# Changing a minibinder against a DUF86 protein

The starting design was a helical minibinder of 64 residues, modelled against a DUF86 domain-containing protein from Lentisphaerota.

Target sequence: MNRDLDRIDHMLLSIEKILTITAVPYDEFMKSFEKQDAASLNFAILGEAAGRLSDEFRAGHPEIPWSSMIGMRNVLIHDYIKTDYRFIWEAAKKNLPSLKTELLKIRKSLS

Starting binder: MKSLREELEENKGDKKARREILVRRIKEEIKKGDFFAAHVLSSEAQKAGLTKDEAYELFESATQ

In silico complex, binder last:
């Protein structure tokens, strides 16, 4: 069904945007409310798309940290004042490259 | 195993116990390298009365 493919494509697009936004020195990211807000929005979109996949779909791909991604979206939307952009940066640099690779594998399996 | 939310709810009003739960969970997630979870745990630590910097120090100390 192409609904799951659409969700995966939304996730991949959001990841590409975050990787572009964070392709700057750490200090530049930490001083730029514009980059911080743009990265945060795309992490929220990423978590939203992850949450719209079925429980069964997510259970079939336990290598993806689904609940952590959805949880991050919830903090960004509902508790935004608690956001620490050091963790936004770390997620972008430490988690997104491998997540992109895994999502591309999943996407291939859907097409 | 109990979810983080369940564990924190069981210790509602006990700041020391809630902090100890969060320290344990932070160490577990740092071992995995899951910074999505680190963000969520920072939010929970702040609800438990830590500052952002205190919460971040827990993550730093667990990574050495």
């Amino acid at each position: 069904m192409n609904r799951d493919l659409d969700r995966i494509d939304h996730m991949l697009l959001s990841i590409e945007k975050i990787l572009t936004i964070t392709a700057v020195p750490y200090d530049e990211f930490m001083k730029s409310f514009e980059k911080q807000d743009a990265a945060s929005l795309n992490f929220a979109i990423l978590g939203e798309a992850a949450g719209r996949l079925s429980d069964e779909f997510r259970a079939g791909h336990p290598e993806i940290p689904w609940s952590s991604m959805i949880g991050m979206r919830n903090v960004l939307i509902h508790d935004y004042i608690k956001t620490d952009y050091r963790f936004i940066w770390e997620a972008a640099k430490k988690n997104l490259p491998s997540l992109k690779t895994e999502l591309l594998k999943i996407r291939k399996s859907l097409s | 195993m109990k979810s983080l939310r369940e564990e924190l709810e069981e210790n509602k009003g006990d700041k020391k116990a809630r902090r100890e739960i969060l320290v344990r969970r932070i160490k577990e997630e740092i071992k995995k390298g899951d910074f999505f979870a680190a963000h969520v745990l920072s939010s929970e630590a702040q609800k438990a009365g830590l500052t952002k910097d205190e919460a971040y120090e827990l993550f730093e100390s667990a990574t050495q």

All structures were computed, and every effect on binding is a prediction model's judgment of the interface rather than a measurement.

The binder's helix 3 lay across the target's helices. Its Phe35 rested on the target's Glu90, Ala91 and Lys94, its Phe36 entered a largely hydrophobic pocket around Phe43, Met69 and Met72, and its His39 sat by Val75. Farther along, binder Lys47 formed a salt bridge with Asp79 in a target loop, while helix 4 covered the target's Arg86 and Phe87.

Each variant was made from the incumbent, the best design so far, and compared with it. Changed residues always belong to the binder, and the partners they touch belong to the target.

## F36M/S42N/Y56R

Phe36 filled the pocket, reaching as far as Leu46 and Leu99. Ser42 touched Phe87, and Tyr56 lay against Arg86 and Phe87. Predicted binding improved, making this variant the incumbent.

Met36 kept a smaller set of partners: Phe43, Ser68, Met69 and Met72. Asn42 stayed on Phe87, Arg56 touched only Arg86, and binder His39 gained Phe87. Flexible methionine may have fitted more comfortably than a rigid ring, though no change could be credited alone.

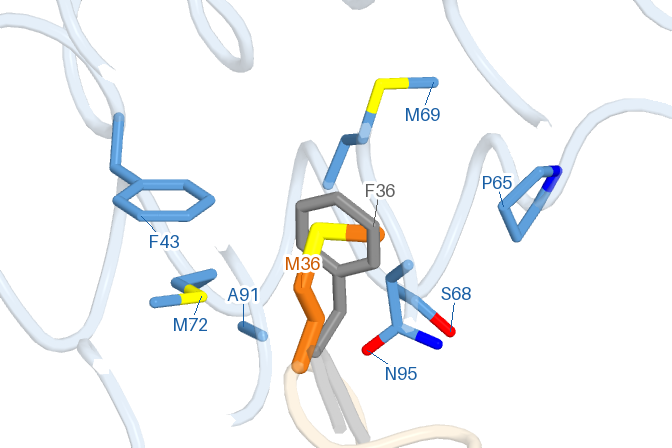
F36M near the target's Phe43, Met69 and Met72, with the old side chain gray, the new one orange and target residues blue. Dashes in these pictures mark polar contacts in a single prediction; the text follows the consensus of the predictions, so the two can differ.

## R56W/F59Y

In helix 4, Arg56 leaned on Arg86, and Phe59 on Arg86, Phe87 and Glu90. The variant was much less likely to bind, by the model.

Trp56 added contact with Phe87, while Tyr59 hydrogen-bonded to Glu90 but left Arg86. These contacts did not explain so large a drop.

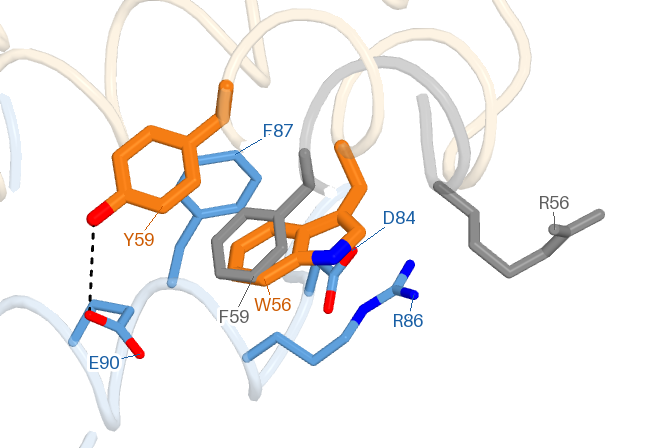
R56W and F59Y beside the target's Arg86, Phe87 and Glu90.

## R25Y/F35P

Arg25, in helix 2, had no consistent partner. Phe35 covered Glu90, Ala91 and Lys94, and its backbone hydrogen-bonded to Asn95. The pair was computed to be strongly unfavorable.

The model could not place the binder reliably. Proline removes both the aromatic ring and the backbone NH, making it the likelier cause.

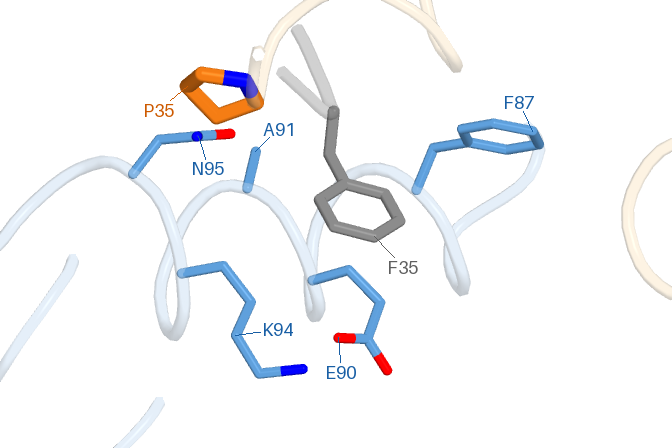
F35P laid onto the incumbent's pose, near the target's Glu90, Ala91, Lys94 and Asn95.

## R56Y/F59E

These changes replaced Arg56, next to Arg86, and the Phe59 ring spanning Arg86, Phe87 and Glu90. Predicted binding fell sharply.

Tyr56 still touched Arg86. Glu59 kept Phe87 but brought a negative charge close to Glu90, so repulsion and lost hydrophobic cover probably contributed.

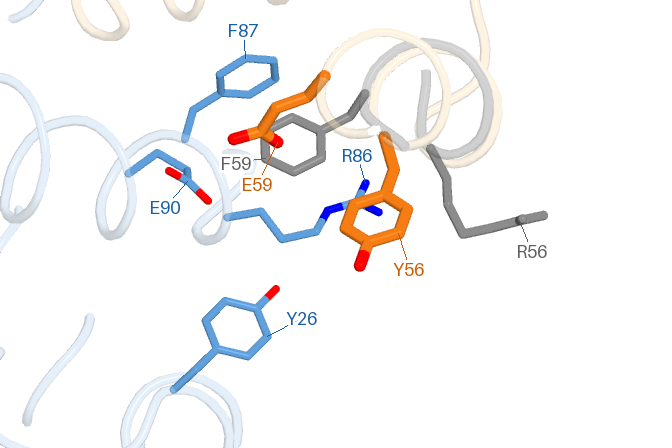
R56Y and F59E with the target's Arg86, Phe87 and Glu90.

## I30Q/N42T

Ile30 in helix 2 only grazed Phe87, whereas Asn42 in helix 3 rested against it. By the score, the variant was far inferior.

Both replacements kept those contacts, although binder His39 lost Thr83. So little moved that the cause was unclear. Polar glutamine might have disturbed the binder's own packing, and β-branched threonine is a poor helix former.

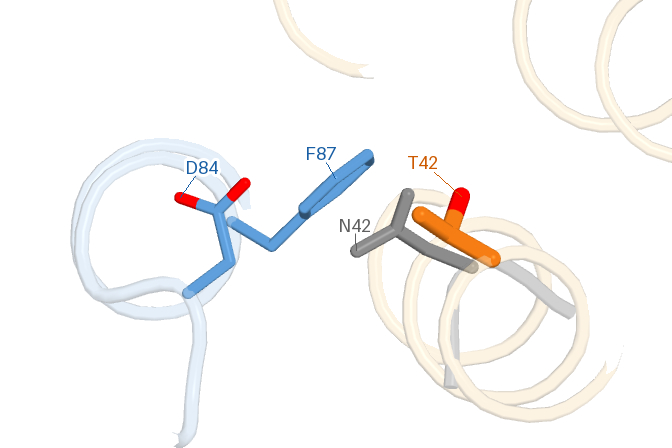
N42T near the target's Asp84 and Phe87.

## H39I/N42S

His39 sat among Met72, Val75, Thr83 and Phe87, with Asn42 also on Phe87. Predicted binding was reduced.

Ile39 reached Ile88 but gave up Val75 and Thr83, and Ser42 barely met Phe87. A new salt bridge from binder Glu60 to Arg86 came with binder Arg56 close to that same positive charge. Isoleucine may have been too short to span the site.

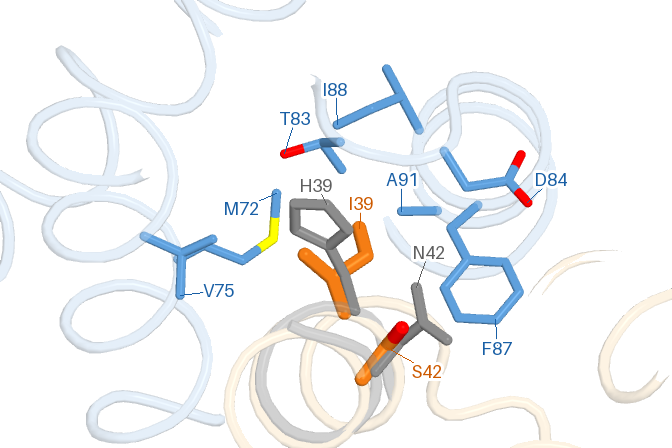
H39I and N42S among the target's Met72, Val75, Thr83, Phe87 and Ile88.

## F35L/H39A

Two rings were replaced: Phe35, over Glu90, Ala91 and Lys94, and His39, between Met72, Val75, Thr83 and Phe87. The model judged this variant less likely to bind.

Leu35 preserved its predecessor's contacts, but Ala39 retained only Met72 and Phe87. An underfilled site at 39 was a plausible cause, though leucine may have shared the cost.

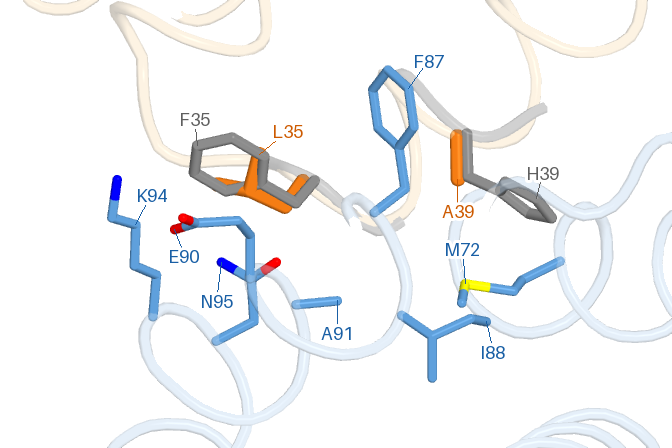
F35L and H39A with the target's Met72, Phe87, Glu90, Ala91 and Lys94.

## Q46F/R56T

Gln46 only brushed Lys82 in the incumbent, and Arg56 lay along Arg86. Predicted binding was essentially unchanged, and the incumbent stayed.

Phe46 remained as marginal as the glutamine, while Thr56 hydrogen-bonded to Arg86. Position 56 apparently did not need a long, charged side chain.

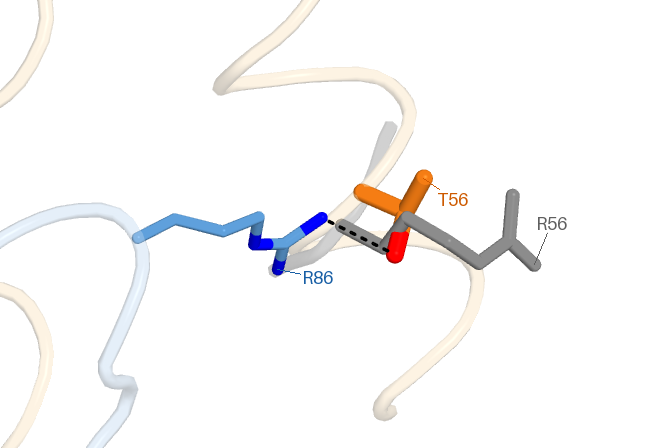
R56T beside the target's Arg86.

## F35Y/S43M/A55S

Phe35 lay on Glu90, Ala91 and Lys94, Ser43 touched Val75, and Ala55 skimmed Arg86. The combination was computed to be roughly neutral and was not kept.

Tyr35 reproduced the phenylalanine's contacts, suggesting room for a hydroxyl, and Ser55 stayed peripheral. Met43 extended to Asp79, Lys82 and Thr83, but that wider reach brought no net gain.

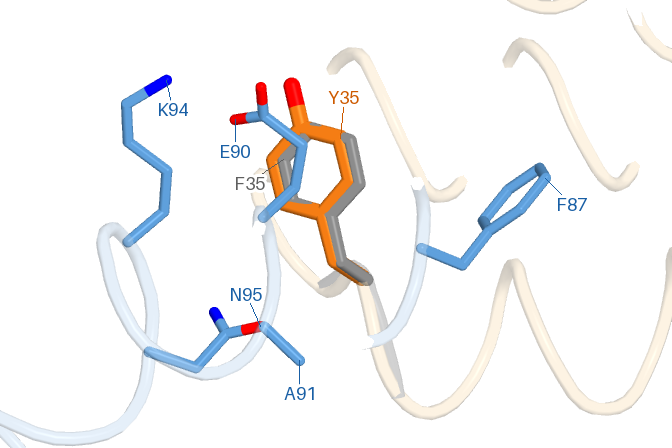
F35Y against the target's Glu90, Ala91, Lys94 and Asn95.

## M36F/S43P

Met36 occupied the pocket by Phe43, Ser68, Met69 and Met72, while Ser43 met Val75 from the middle of helix 3. This variant proved greatly inferior by the score.

Phe36 recovered its original broad contacts, and Pro43 touched Val75, Asp79 and Lys82. Proline breaks a helix's backbone hydrogen bonding and may have strained this one, so the result said little about phenylalanine alone.

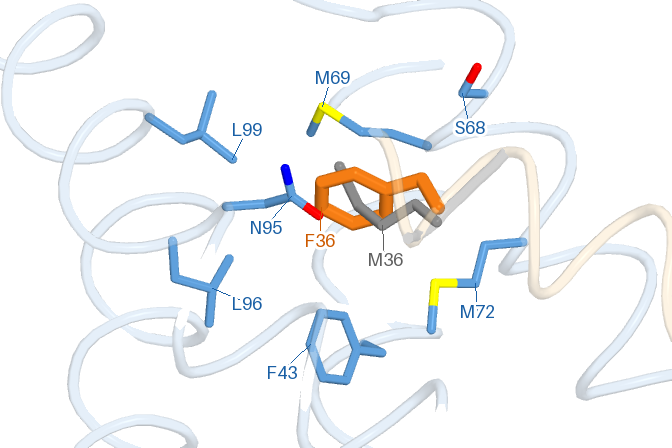
M36F among the target's Phe43, Met69, Met72 and Leu99.

## R25F/H39F

Arg25 made no lasting contact, and His39 was surrounded by Met72, Val75, Thr83 and Phe87. The variant was more likely to bind, by the model, and became the incumbent.

Phe39 kept all those partners and added Leu76 and Ile88. Binder Ile30 also settled onto Phe87. Since Phe25 stayed clear of the target, the gain probably came from a slightly larger, nonpolar ring filling the hydrophobic site.

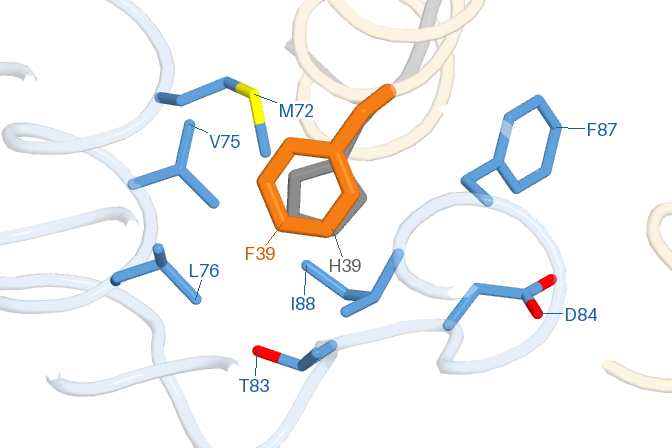
H39F among the target's Met72, Val75, Leu76, Phe87 and Ile88.

## D34N/F39W

Asp34, in the loop before helix 3, now only grazed Ser68 and Asn95. Phe39 filled the site extending from Met72 to Ile88. Predicted binding was greatly reduced.

Asn34 barely reached Asn95. Trp39 lost Ile88, and binder Gln46 lost a hydrogen bond that the incumbent made to the Lys82 backbone. The indole may have been too bulky to seat properly.

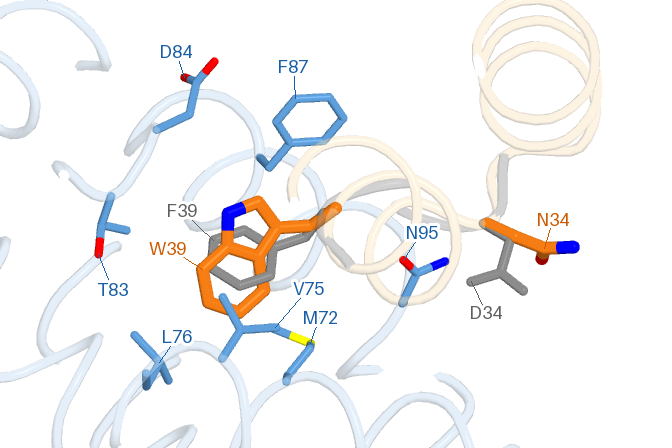
D34N and F39W with the target's Met72, Val75, Leu76, Phe87 and Asn95.

## A37K/N42D/F59L

Ala37 was in faint contact with Ser68, Asn42 touched Phe87, and Phe59 covered Arg86, Phe87 and Glu90. The score was about level, leaving the incumbent in place.

Lys37 stayed marginal, and Asp42 kept Phe87 despite approaching the like charge of Asp84. Leu59 lost Glu90 but held Arg86 and Phe87, suggesting that an aliphatic side chain could serve there.

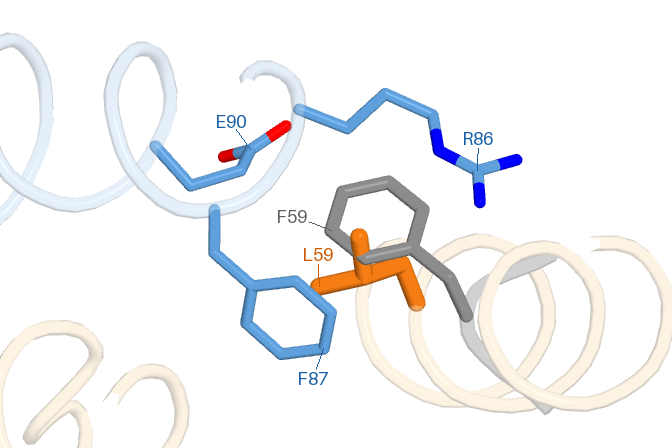
F59L near the target's Arg86, Phe87 and Glu90.

## D34L/F35V

Asp34 skirted Ser68 and Asn95, while Phe35 covered Glu90, Ala91 and Lys94 and bonded to Asn95 through its backbone. The model found the variant far less likely to bind.

No dependable bound arrangement emerged. Valine may have been too short for that surface, and leucine lacks aspartate's ability to cap the start of a helix.

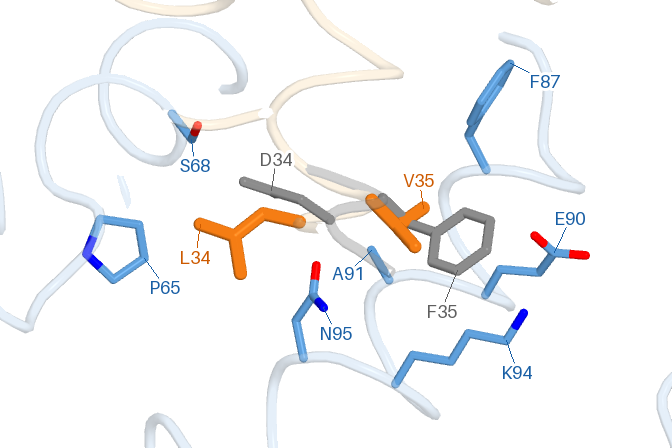
D34L and F35V near the target's Ser68, Ala91, Lys94 and Asn95.

## I26A/F39I

Ile26 reached Phe87 from helix 2, and Phe39 filled the neighboring hydrophobic site. Together the changes were computed to be unfavorable.

Ala26 lost touch with the target, Ile39 held only Met72 and Phe87, and binder Gln46 left Lys82. Both smaller side chains removed nonpolar packing, which probably accounted for the decline.

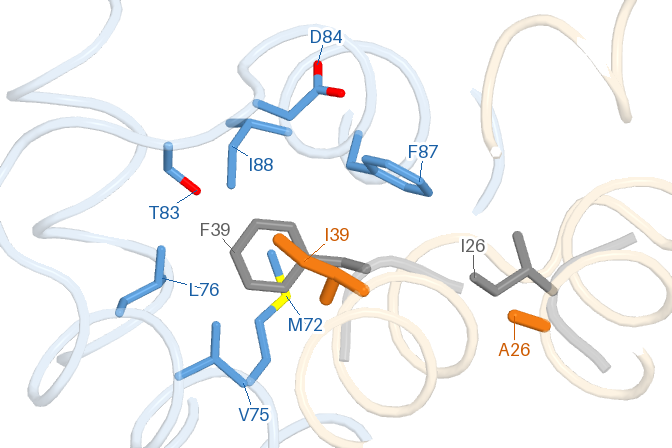
I26A and F39I with the target's Met72, Val75, Leu76, Phe87 and Ile88.

## D34E/F35L/V40F

Asp34 lightly touched Ser68 and Asn95, Phe35 lay over Glu90, Ala91 and Lys94, and Val40 faced Gly71 and Met72. Predicted binding dropped steeply.

Glu34 remained peripheral, and Leu35 again kept the ring's partners. Phe40 traded Met72 for Val75, while binder Met36 lost Pro65. A large ring facing Gly71 may have crowded the helices, though the other changes could also have contributed.

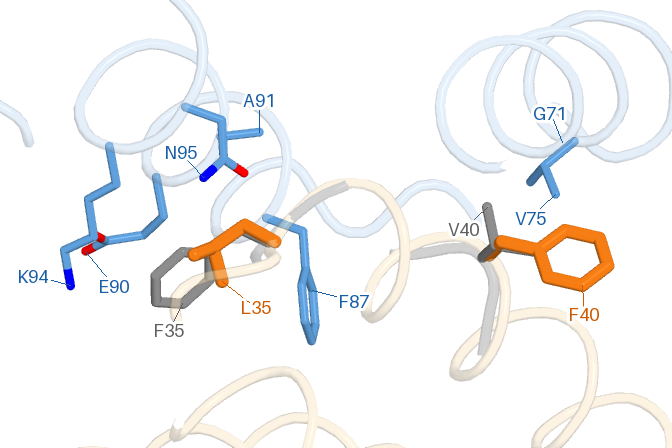
F35L and V40F near the target's Gly71, Val75, Ala91 and Lys94.

## D34N/S43A

Asp34 sat at the fringe of Ser68 and Asn95, and Ser43 rested on Val75. The variant was superior by the score and replaced the incumbent.

Asn34 grazed only Asn95 and Ala43 stayed on Val75, so the contacts offered little explanation. Alanine favors helices and suits a nonpolar partner, which may have helped. With D34N present here too, tryptophan became the likelier cause of the D34N/F39W decline.

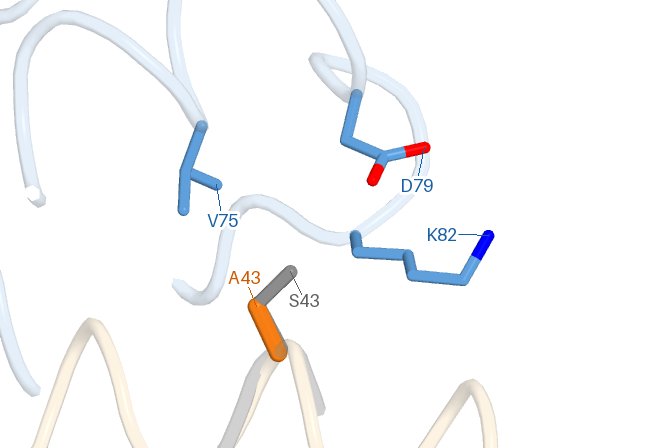
S43A beside the target's Val75, Asp79 and Lys82.

## The final design

The best design overall carried R25F/D34N/F36M/H39F/S42N/S43A/Y56R. It had a confidently modelled interface and was much more likely to bind than the start, by the model.

Final binder: MKSLREELEENKGDKKARREILVRFIKEEIKKGNFMAAFVLNAEAQKAGLTKDEARELFESATQ

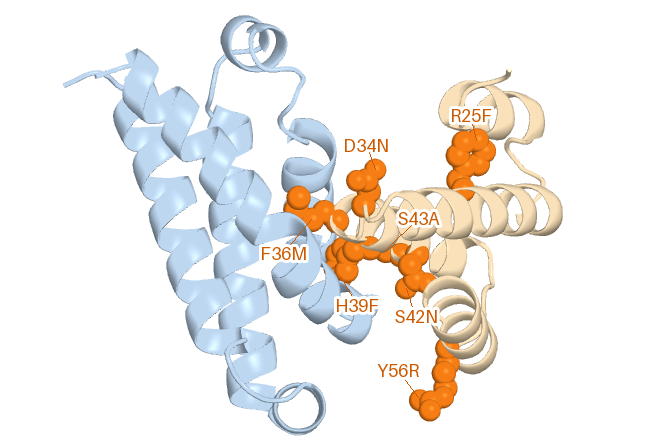
The final complex, with the target pale blue, the binder pale orange and the side chains that differ from the start as orange spheres.

## What this target wants from a binder

The predictions favored a helix presenting three hydrophobic side chains. Binder position 39 did best with phenylalanine, against the target's Met72, Val75, Leu76, Phe87 and Ile88. Methionine at 36 suited the pocket by Phe43 and Met69. Position 35 favored phenylalanine or tyrosine over Glu90, Ala91 and Lys94, with its backbone bonded to Asn95.

Around these, the preferred designs kept compact residues at 40 and 43 and surrounded the target's Phe87 with binder Ile30, Ala38, Asn42 and Phe59, where leucine also seemed tolerable. At the edge, binder Gln46 bonded to the Lys82 backbone and Lys47 paired with Asp79.

The predictions argued against proline in helix 3, leucine or valine at 35, alanine, isoleucine or tryptophan at 39, a large ring at 40, and glutamate or tyrosine at 59. Each was tried alongside other changes, so these cautions remain inferences. Added contacts often brought no predicted benefit, and a good fit appeared to matter more.